The target is a hydrolase from Oxalobacteraceae, or possibly one domain of it.

Target sequence: MNNIQTADKVLYLDFDGVLHDDAVYWSPKRGIYIKTPGRTLFEWMPILDELLEPNADVKIILSTSWVRVKSFEFAKKHLSGTLQARVIGATYHRREMRGKGFELLPRGVQVWGDVVLRKPKSWFAIDNDDDAWTVWCRDKLVKTDDRFGLSDPAVQQAVRAMLEQL

Starting minibinder sequence: GGVRLQVKDGLLSMFAYDENPNFLRSHSAYLKYLDPDSREQLEEIAKEVLPDDEEMQKDLTEILKKVVRKYKKAQ

Folding the sequences together gives this model.
């Protein structure tokens, strides 16, 4: 039995297709980069900062594959200082999940699995991956478009609506 | 309600919860013995995990199909 840090209000946050374009690749020479011309990593992060600014009590759980593929600290350090201060954990826990098939689970299942263990009082998610957001949790997802993420005004309005209900 | 899934060493564990969420029951199955194209097999498993909710059974059945397919593809 391990204690998971929790909070009253939790946002499950993806990176690719949310904070920047989903066309994210890696090479030894370039590290992580976006292939789409004119796009840059985390270019939509200031939008999230602005949306969360009036909501100081909202904490963040990283639901990005960056945590599994690289590490929790690697993923976290790319966020703004204010967003980093909100981060309390991730859906992927290396100690318990490494090499055991976490990546076989659809995104909605990954997120819901964290929710039942962490037990936030209220929560929602921002993600472009809508796989298996089932009847018991689909209303908690703000679905983004792969190419526009948080830059889409309709998505921004949906996030505001979720924050007002949180 | 809902279902939390865990995979370890080819064993799929399914944990059902009520609305609070309180743990209700669990079931396990080895993925190598599951057939992603046998709706009957997967529906029987989903019914054992979620006996009282046909809509949730339907969602879980589709999840099981996807997980089993992905597992076998990686073998």
């Amino acid at each position: 039995m391990n204690n998971i840090q929790t909070a009253d209000k939790v946002l499950y946050l993806d990176f690719d297709g949310v904070l920047h374009d989903d066309a994210v690749y890696w090479s030894p020479k370039r590290g992580i980069y976006i292939k789409t011309p004119g796009r840059t990593l985390f270019e939509w992060m200031p939008i999230l900062d602005e949306l969360l600014e009036p909501n100081a009590d909202v904490k963040i759980i990283l639901s990005t594959s960056w945590v599994r593929v690289k590490s929790f600290e690697f993923a976290k350090k790319h966020l703004s200082g204010t967003l980093q201060a909100r981060v309390i954990g991730a859906t992927y826990h290396r100690r318990e999940m490494r090499g055991k098939g976490f990546e076989l689970l659809p995104r909605g299942v990954q997120v819901w699995g964290d929710v039942v263990l962490r037990k936030p009082k209220s929560w929602f998610a921002i993600d472009n991956d809508d796989d298996a957001w089932t009847v018991w949790c689909r209303d908690k997802l703000v679905k983004t478009d792969d190419r526009f993420g948080l830059s889409d005004p309709a998505v921004q309005q949906a996030v505001r609506a979720m924050l007002e209900q949180l | 309600g809902g279902v939390r899934l865990q995979v370890k060493d080819g064993l799929l564990s399914m944990f059902a919860y009520d609305e609070n969420p309180n743990f209700l029951r669990s079931h396990s199955a080895y993925l190598k013995y599951l057939d992603p194209d046998s709706r009957e097999q997967l529906e029987e498993i989903a019914k054992e995990v979620l006996p009282d909710d046909e809509e949730m059974q339907k969602d879980l059945t589709e999840i099981l199909k996807k997980v089993v397919r992905k597992y076998k593809k990686a073998q």

All structures here are predictions, and whether a change strengthens, weakens or maintains binding is likewise computed rather than measured.

## Round 1

Problem: The starting design is the reference. What does M56L do in the binder's second helix?

Solution: The modelled interface deteriorates sharply. L56 meets target W136, as methionine does, but binder V3 and I63 lose that tryptophan. I63 also exchanges target T134 for P106, and binder V7 reaches K100. Branched leucine may fit less easily than flexible methionine, displacing its neighbours.

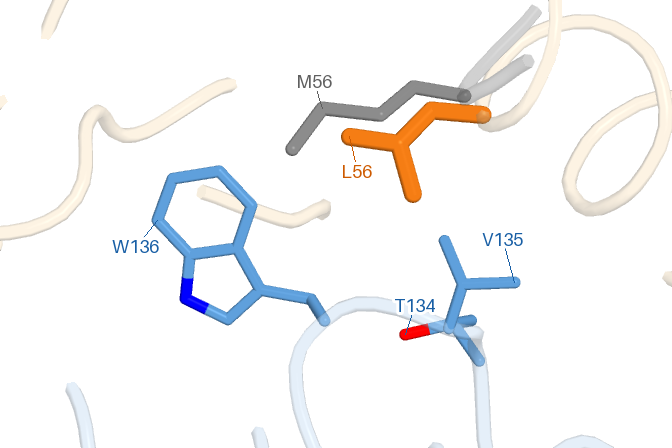
M56L beside target T134, V135 and W136, with the old side chain gray, the new one orange and target residues blue. The close-ups each come from a single predicted structure, whose polar contacts are dashed; the text follows the consensus of the predictions, so the two can differ.

## Round 2

Problem: How does V3A, in the first strand, compare with the reference?

Solution: The modelled interface holds roughly level, and the change is not kept. Valine rests against target W136, whereas alanine only grazes W112 and W136. Binder L50 gains contact with W136 while I63 loses it, so the shifts may cancel.

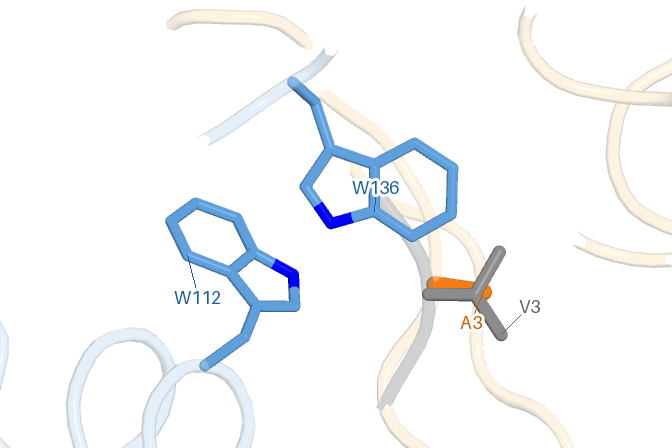
V3A with target W112 and W136.

## Round 3

Problem: What follows from G2M, early in the first strand?

Solution: A large deterioration appears in the modelled interface. Methionine lies against target W112 and W136, which glycine only brushes, and binder M56 gains T134. However, binder V3 leaves W136, P21 leaves V116, and D59 loses its hydrogen bond to the V135 backbone. The added bulk seems to disturb more than it contributes.

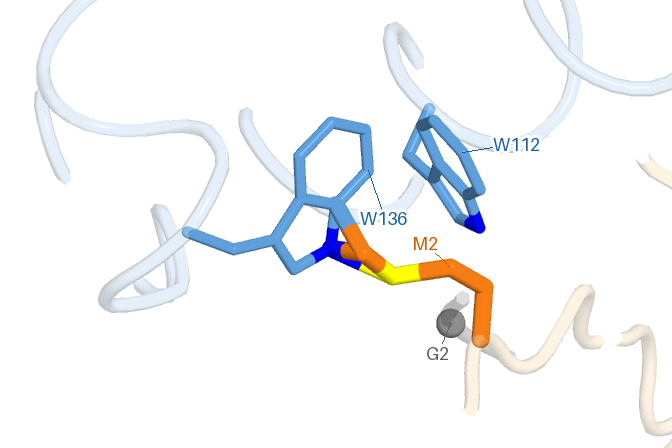
G2M with target W112 and W136.

## Round 4

Problem: What is the effect of V67F in the second helix?

Solution: The modelled interface deteriorates severely. Valine sits just within reach of target L104, L105 and P106, but with phenylalanine the binder cannot be placed reliably. The gap may be too small for a ring.

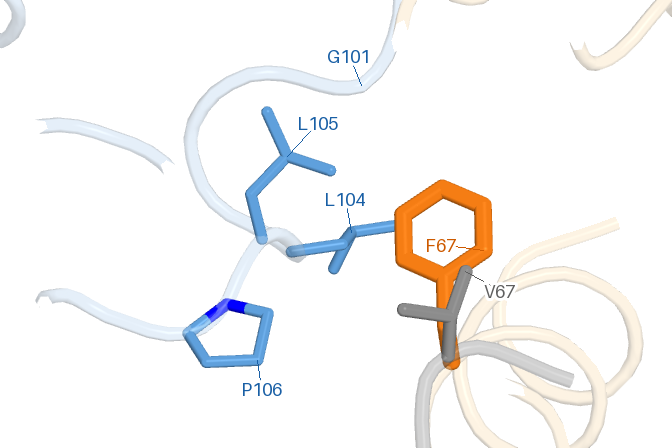
V67F with target G101, L104, L105 and P106.

## Round 5

Problem: How does the design respond to P21F in a binder loop?

Solution: The modelled interface improves, and this variant becomes the reference. Proline contacts only target V116, while phenylalanine extends to W112 and K119 too. The broad ring probably covers more nonpolar surface, which can include the hydrocarbon stem of a lysine.

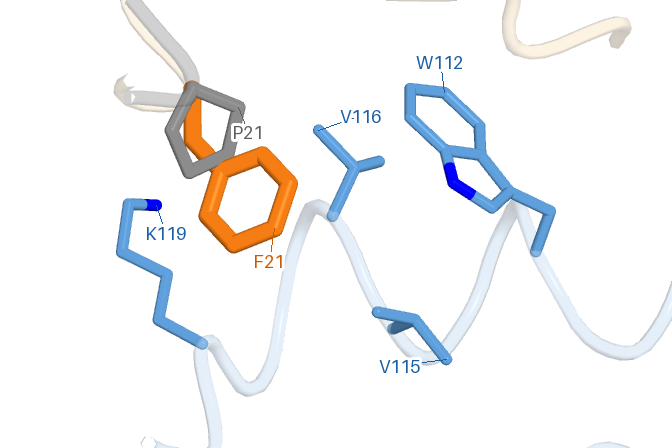
P21F with target W112, V115, V116 and K119.

## Round 6

Problem: What happens with V3M+K70Y, in the first strand and second helix?

Solution: Against the new reference, the modelled interface deteriorates greatly. No dependable pose emerges. In the reference, V3 touches target W136, and K70 lies along L104 while hydrogen bonding to the E103 backbone. Tyrosine may be unable to make that bond, or methionine may crowd W136, but the pair cannot separate these explanations.

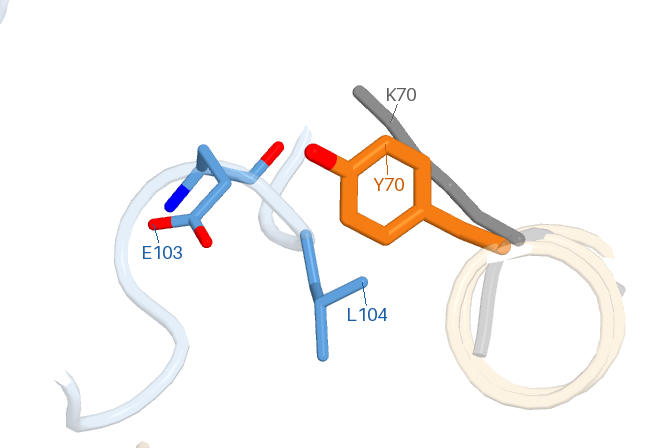
K70Y laid onto the reference pose, with target E103 and L104.

## Round 7

Problem: How does R4K+F21W, in the first strand and a loop, fare?

Solution: The modelled interface deteriorates sharply. K4 retains arginine's contacts with target G113, V116 and L117. W21 keeps W112 and V116 but trades K119 for V115, and binder Y17 loses W112. The larger ring may sit differently, though this round cannot assign the loss to either change.

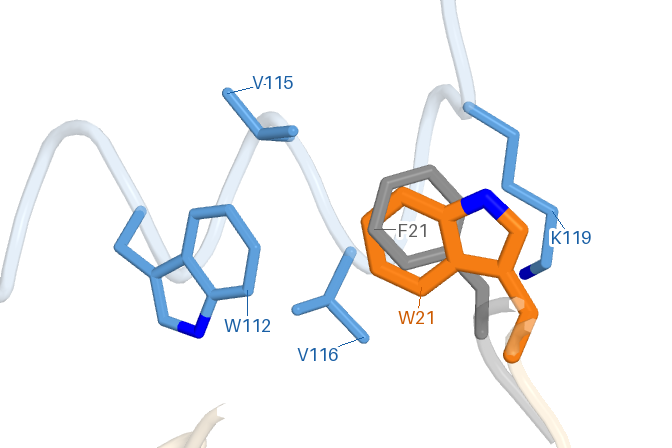
F21W with target W112, V115, V116 and K119.

## Round 8

Problem: What does V7D do in the first strand?

Solution: It makes the modelled interface deteriorate. Aspartate meets target G101 and L104, just as valine does, but putting a charge against leucine probably carries a cost in shed water. Binder Y17 also loses W112. Binder K8 is no longer near the like charge of target K100, but any relief is insufficient.

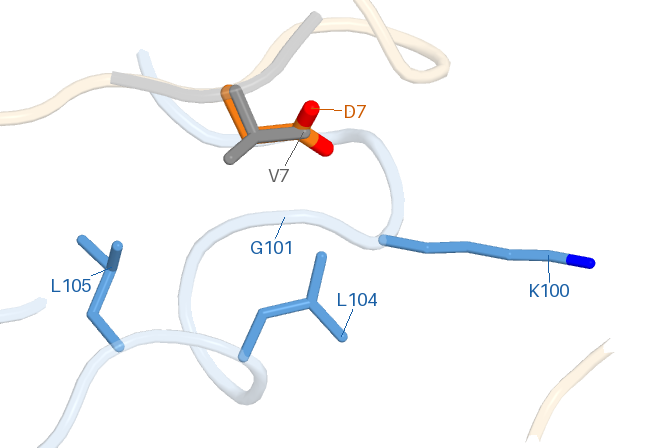
V7D with target K100, G101, L104 and L105.

## Round 9

Problem: What comes of R4K alone?

Solution: The modelled interface deteriorates, though less than with the pair in round 7. Lysine keeps target G113 and L117 but loses V116, while binder F21 picks up V115. Since the charge is unchanged, arginine's length and flat tip probably matter on this nonpolar stretch of helix.

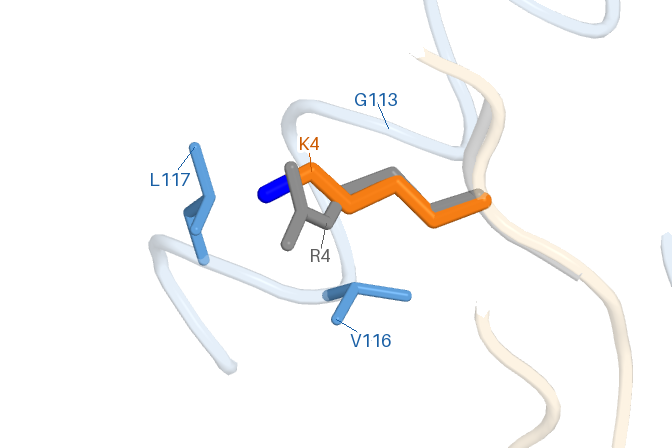
R4K with target G113, V116 and L117.

## Round 10

Problem: How does V3I+Y71E, in the first strand and second helix, affect the design?

Solution: The modelled interface deteriorates badly, and the binder's position becomes uncertain. The reference sets V3 against target W136 and Y71 against L104. Isoleucine adds bulk at one site, and glutamate replaces a ring with a charge at the other. Either could be responsible.

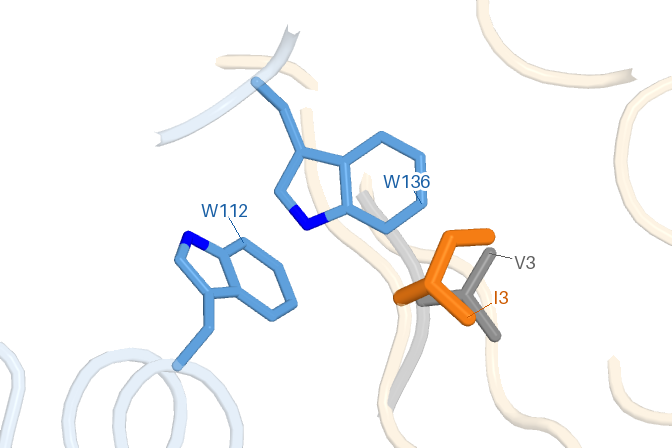
V3I laid onto the reference pose, with target W112 and W136.

## Round 11

Problem: What is the result of K8I in the first strand?

Solution: The result is a steep deterioration of the modelled interface, with no trustworthy pose. Binder K8 lies near target K100, so removing its charge might be expected to ease repulsion. The contacts do not explain the outcome, although a branched, nonpolar side chain may be unsuitable here.

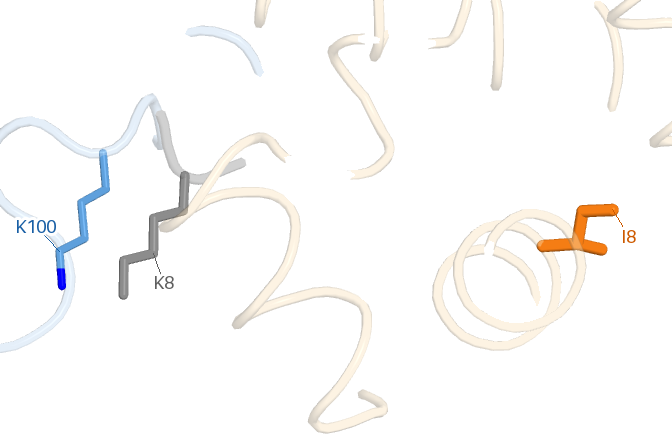
K8I laid onto the reference pose, with target K100.

## Round 12

Problem: How does R4N, in the first strand, compare?

Solution: The modelled interface deteriorates. Arginine lies across target G113, V116 and L117, whereas short asparagine merely skims W112, G113 and V116. Binder F21 also swaps K119 for V115. Together with R4K, this suggests that position 4 needs both reach and breadth.

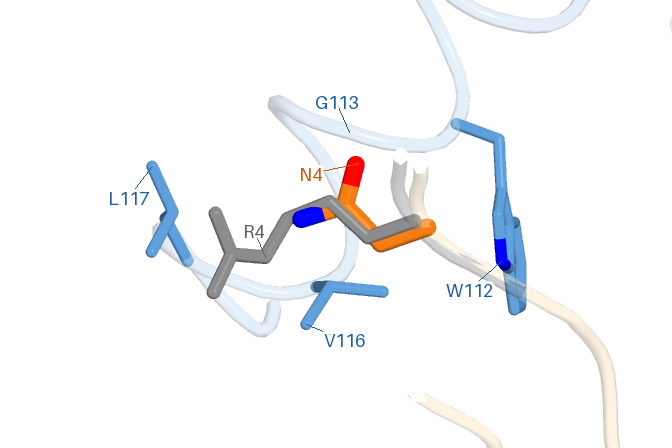
R4N with target W112, G113, V116 and L117.

## Round 13

Problem: What does G1V+G2M do at the binder's N-terminus?

Solution: Here the modelled interface deteriorates greatly. Both glycines lightly touch target W112 and W136. V1 finds no stable partner, and M2 settles against W112 as binder Y17 and F21 lose it. Binder E55 also leaves V135. As in round 3, methionine may displace useful contacts, though valine's share is unknown.

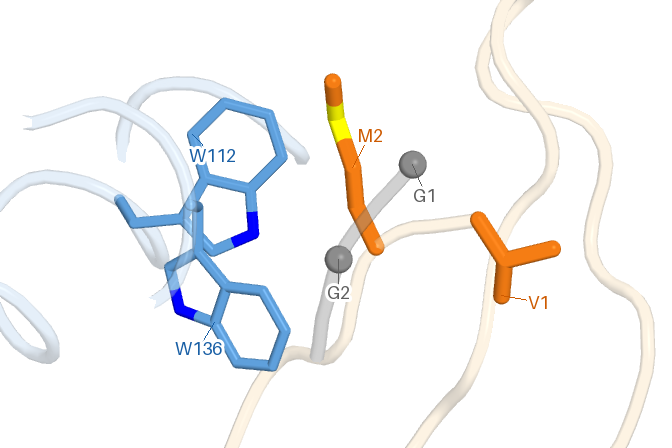
G1V+G2M with target W112 and W136.

## Round 14

Problem: What does V3A do now that the reference carries F21?

Solution: The modelled interface improves, so V3A joins P21F in the reference. Alanine again gives up valine's close contact with target W136, and binder L50 again moves onto it. This time I63 registers no loss, F21 gains V115 and K8 gains contact with K100. A smaller residue may let the binder settle closer. The contrast with round 2 suggests that the benefit depends on the surrounding sequence.

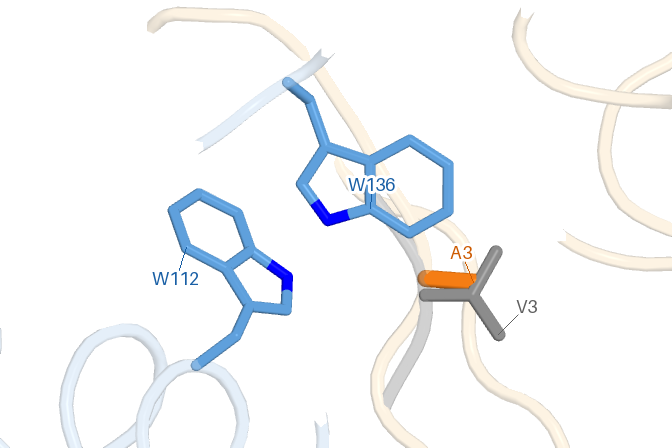
V3A with target W112 and W136.

## Round 15

Problem: What follows from K8N+Y71W, in the first strand and second helix?

Solution: An improvement appears in the modelled interface, and both changes enter the reference. N8 keeps contact with target K100 without the like charge, and W71 takes tyrosine's place against L104, while binder V7 loses G101. Reduced repulsion and a broader ring could both help, but neither is isolated. K8I shows that removing the charge does not guarantee a gain.

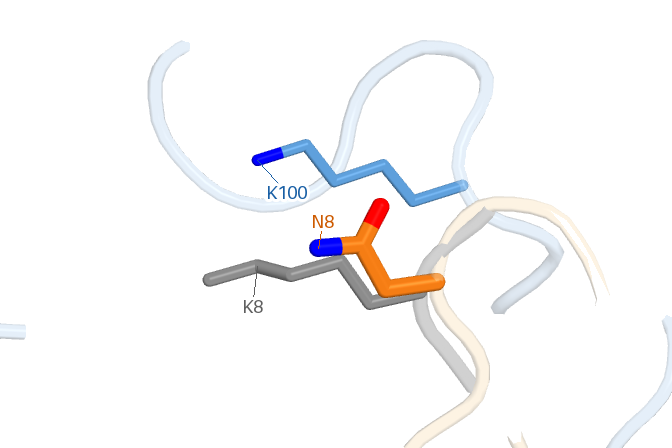
K8N with target K100.

## Round 16

Problem: How does D59H+K70H, within the second helix, fare?

Solution: The modelled interface deteriorates sharply, and the reference stands. D59 touches target T134, hydrogen bonds to the V135 backbone and forms a salt bridge with R138, whereas H59 only rests against V135. H70 stays on L104 but moves its backbone hydrogen bond from E103 to L104. Binder R4 loses V116, L50 loses W136, and F21 loses a backbone hydrogen bond with K119. Losing the charged groups plausibly loosens the fit, though either change could dominate.

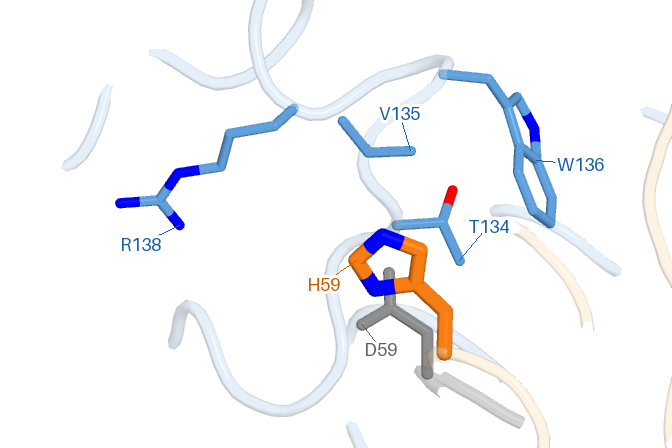
D59H with target T134, V135, W136 and R138.

## What the target wants

The best design carries V3A+K8N+P21F+Y71W. Its modelled interface is greatly improved over the start and is predicted with confidence.

Final sequence: GGARLQVNDGLLSMFAYDENFNFLRSHSAYLKYLDPDSREQLEEIAKEVLPDDEEMQKDLTEILKKVVRKWKKAQ

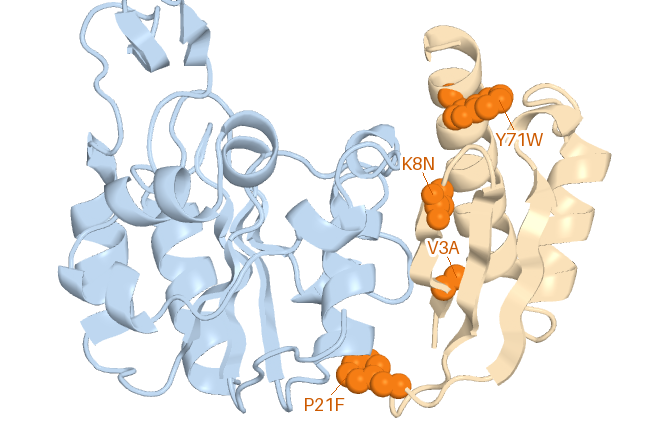
The final complex, with the target pale blue, the binder pale orange and side chains that differ from the start as orange spheres.

The predictions favor broad coverage of the target helix around W112 to L117, using arginine at binder position 4 and phenylalanine at 21, supported by Y17. They also favor nonpolar side chains elsewhere: V7 and an aromatic residue at 71 against target L104, L5 and I63 against V109, and L50 and flexible M56 against W136.

The favored polar contacts are binder D59 with target R138 and the V135 backbone, K66 with D131, and K70 with the E103 backbone. Neutral, polar N8 appears to suit target K100. The evidence for positions 59, 70 and 71, and for N8, comes from paired changes, while Y17, L5, I63, L50 and K66 are never varied.

The predictions favor keeping positions 2, 3 and 67 small. They disfavor lysine or asparagine at 4, aspartate at 7, isoleucine at 8 and leucine at 56, along with any added bulk that gains a contact by dislodging its neighbours.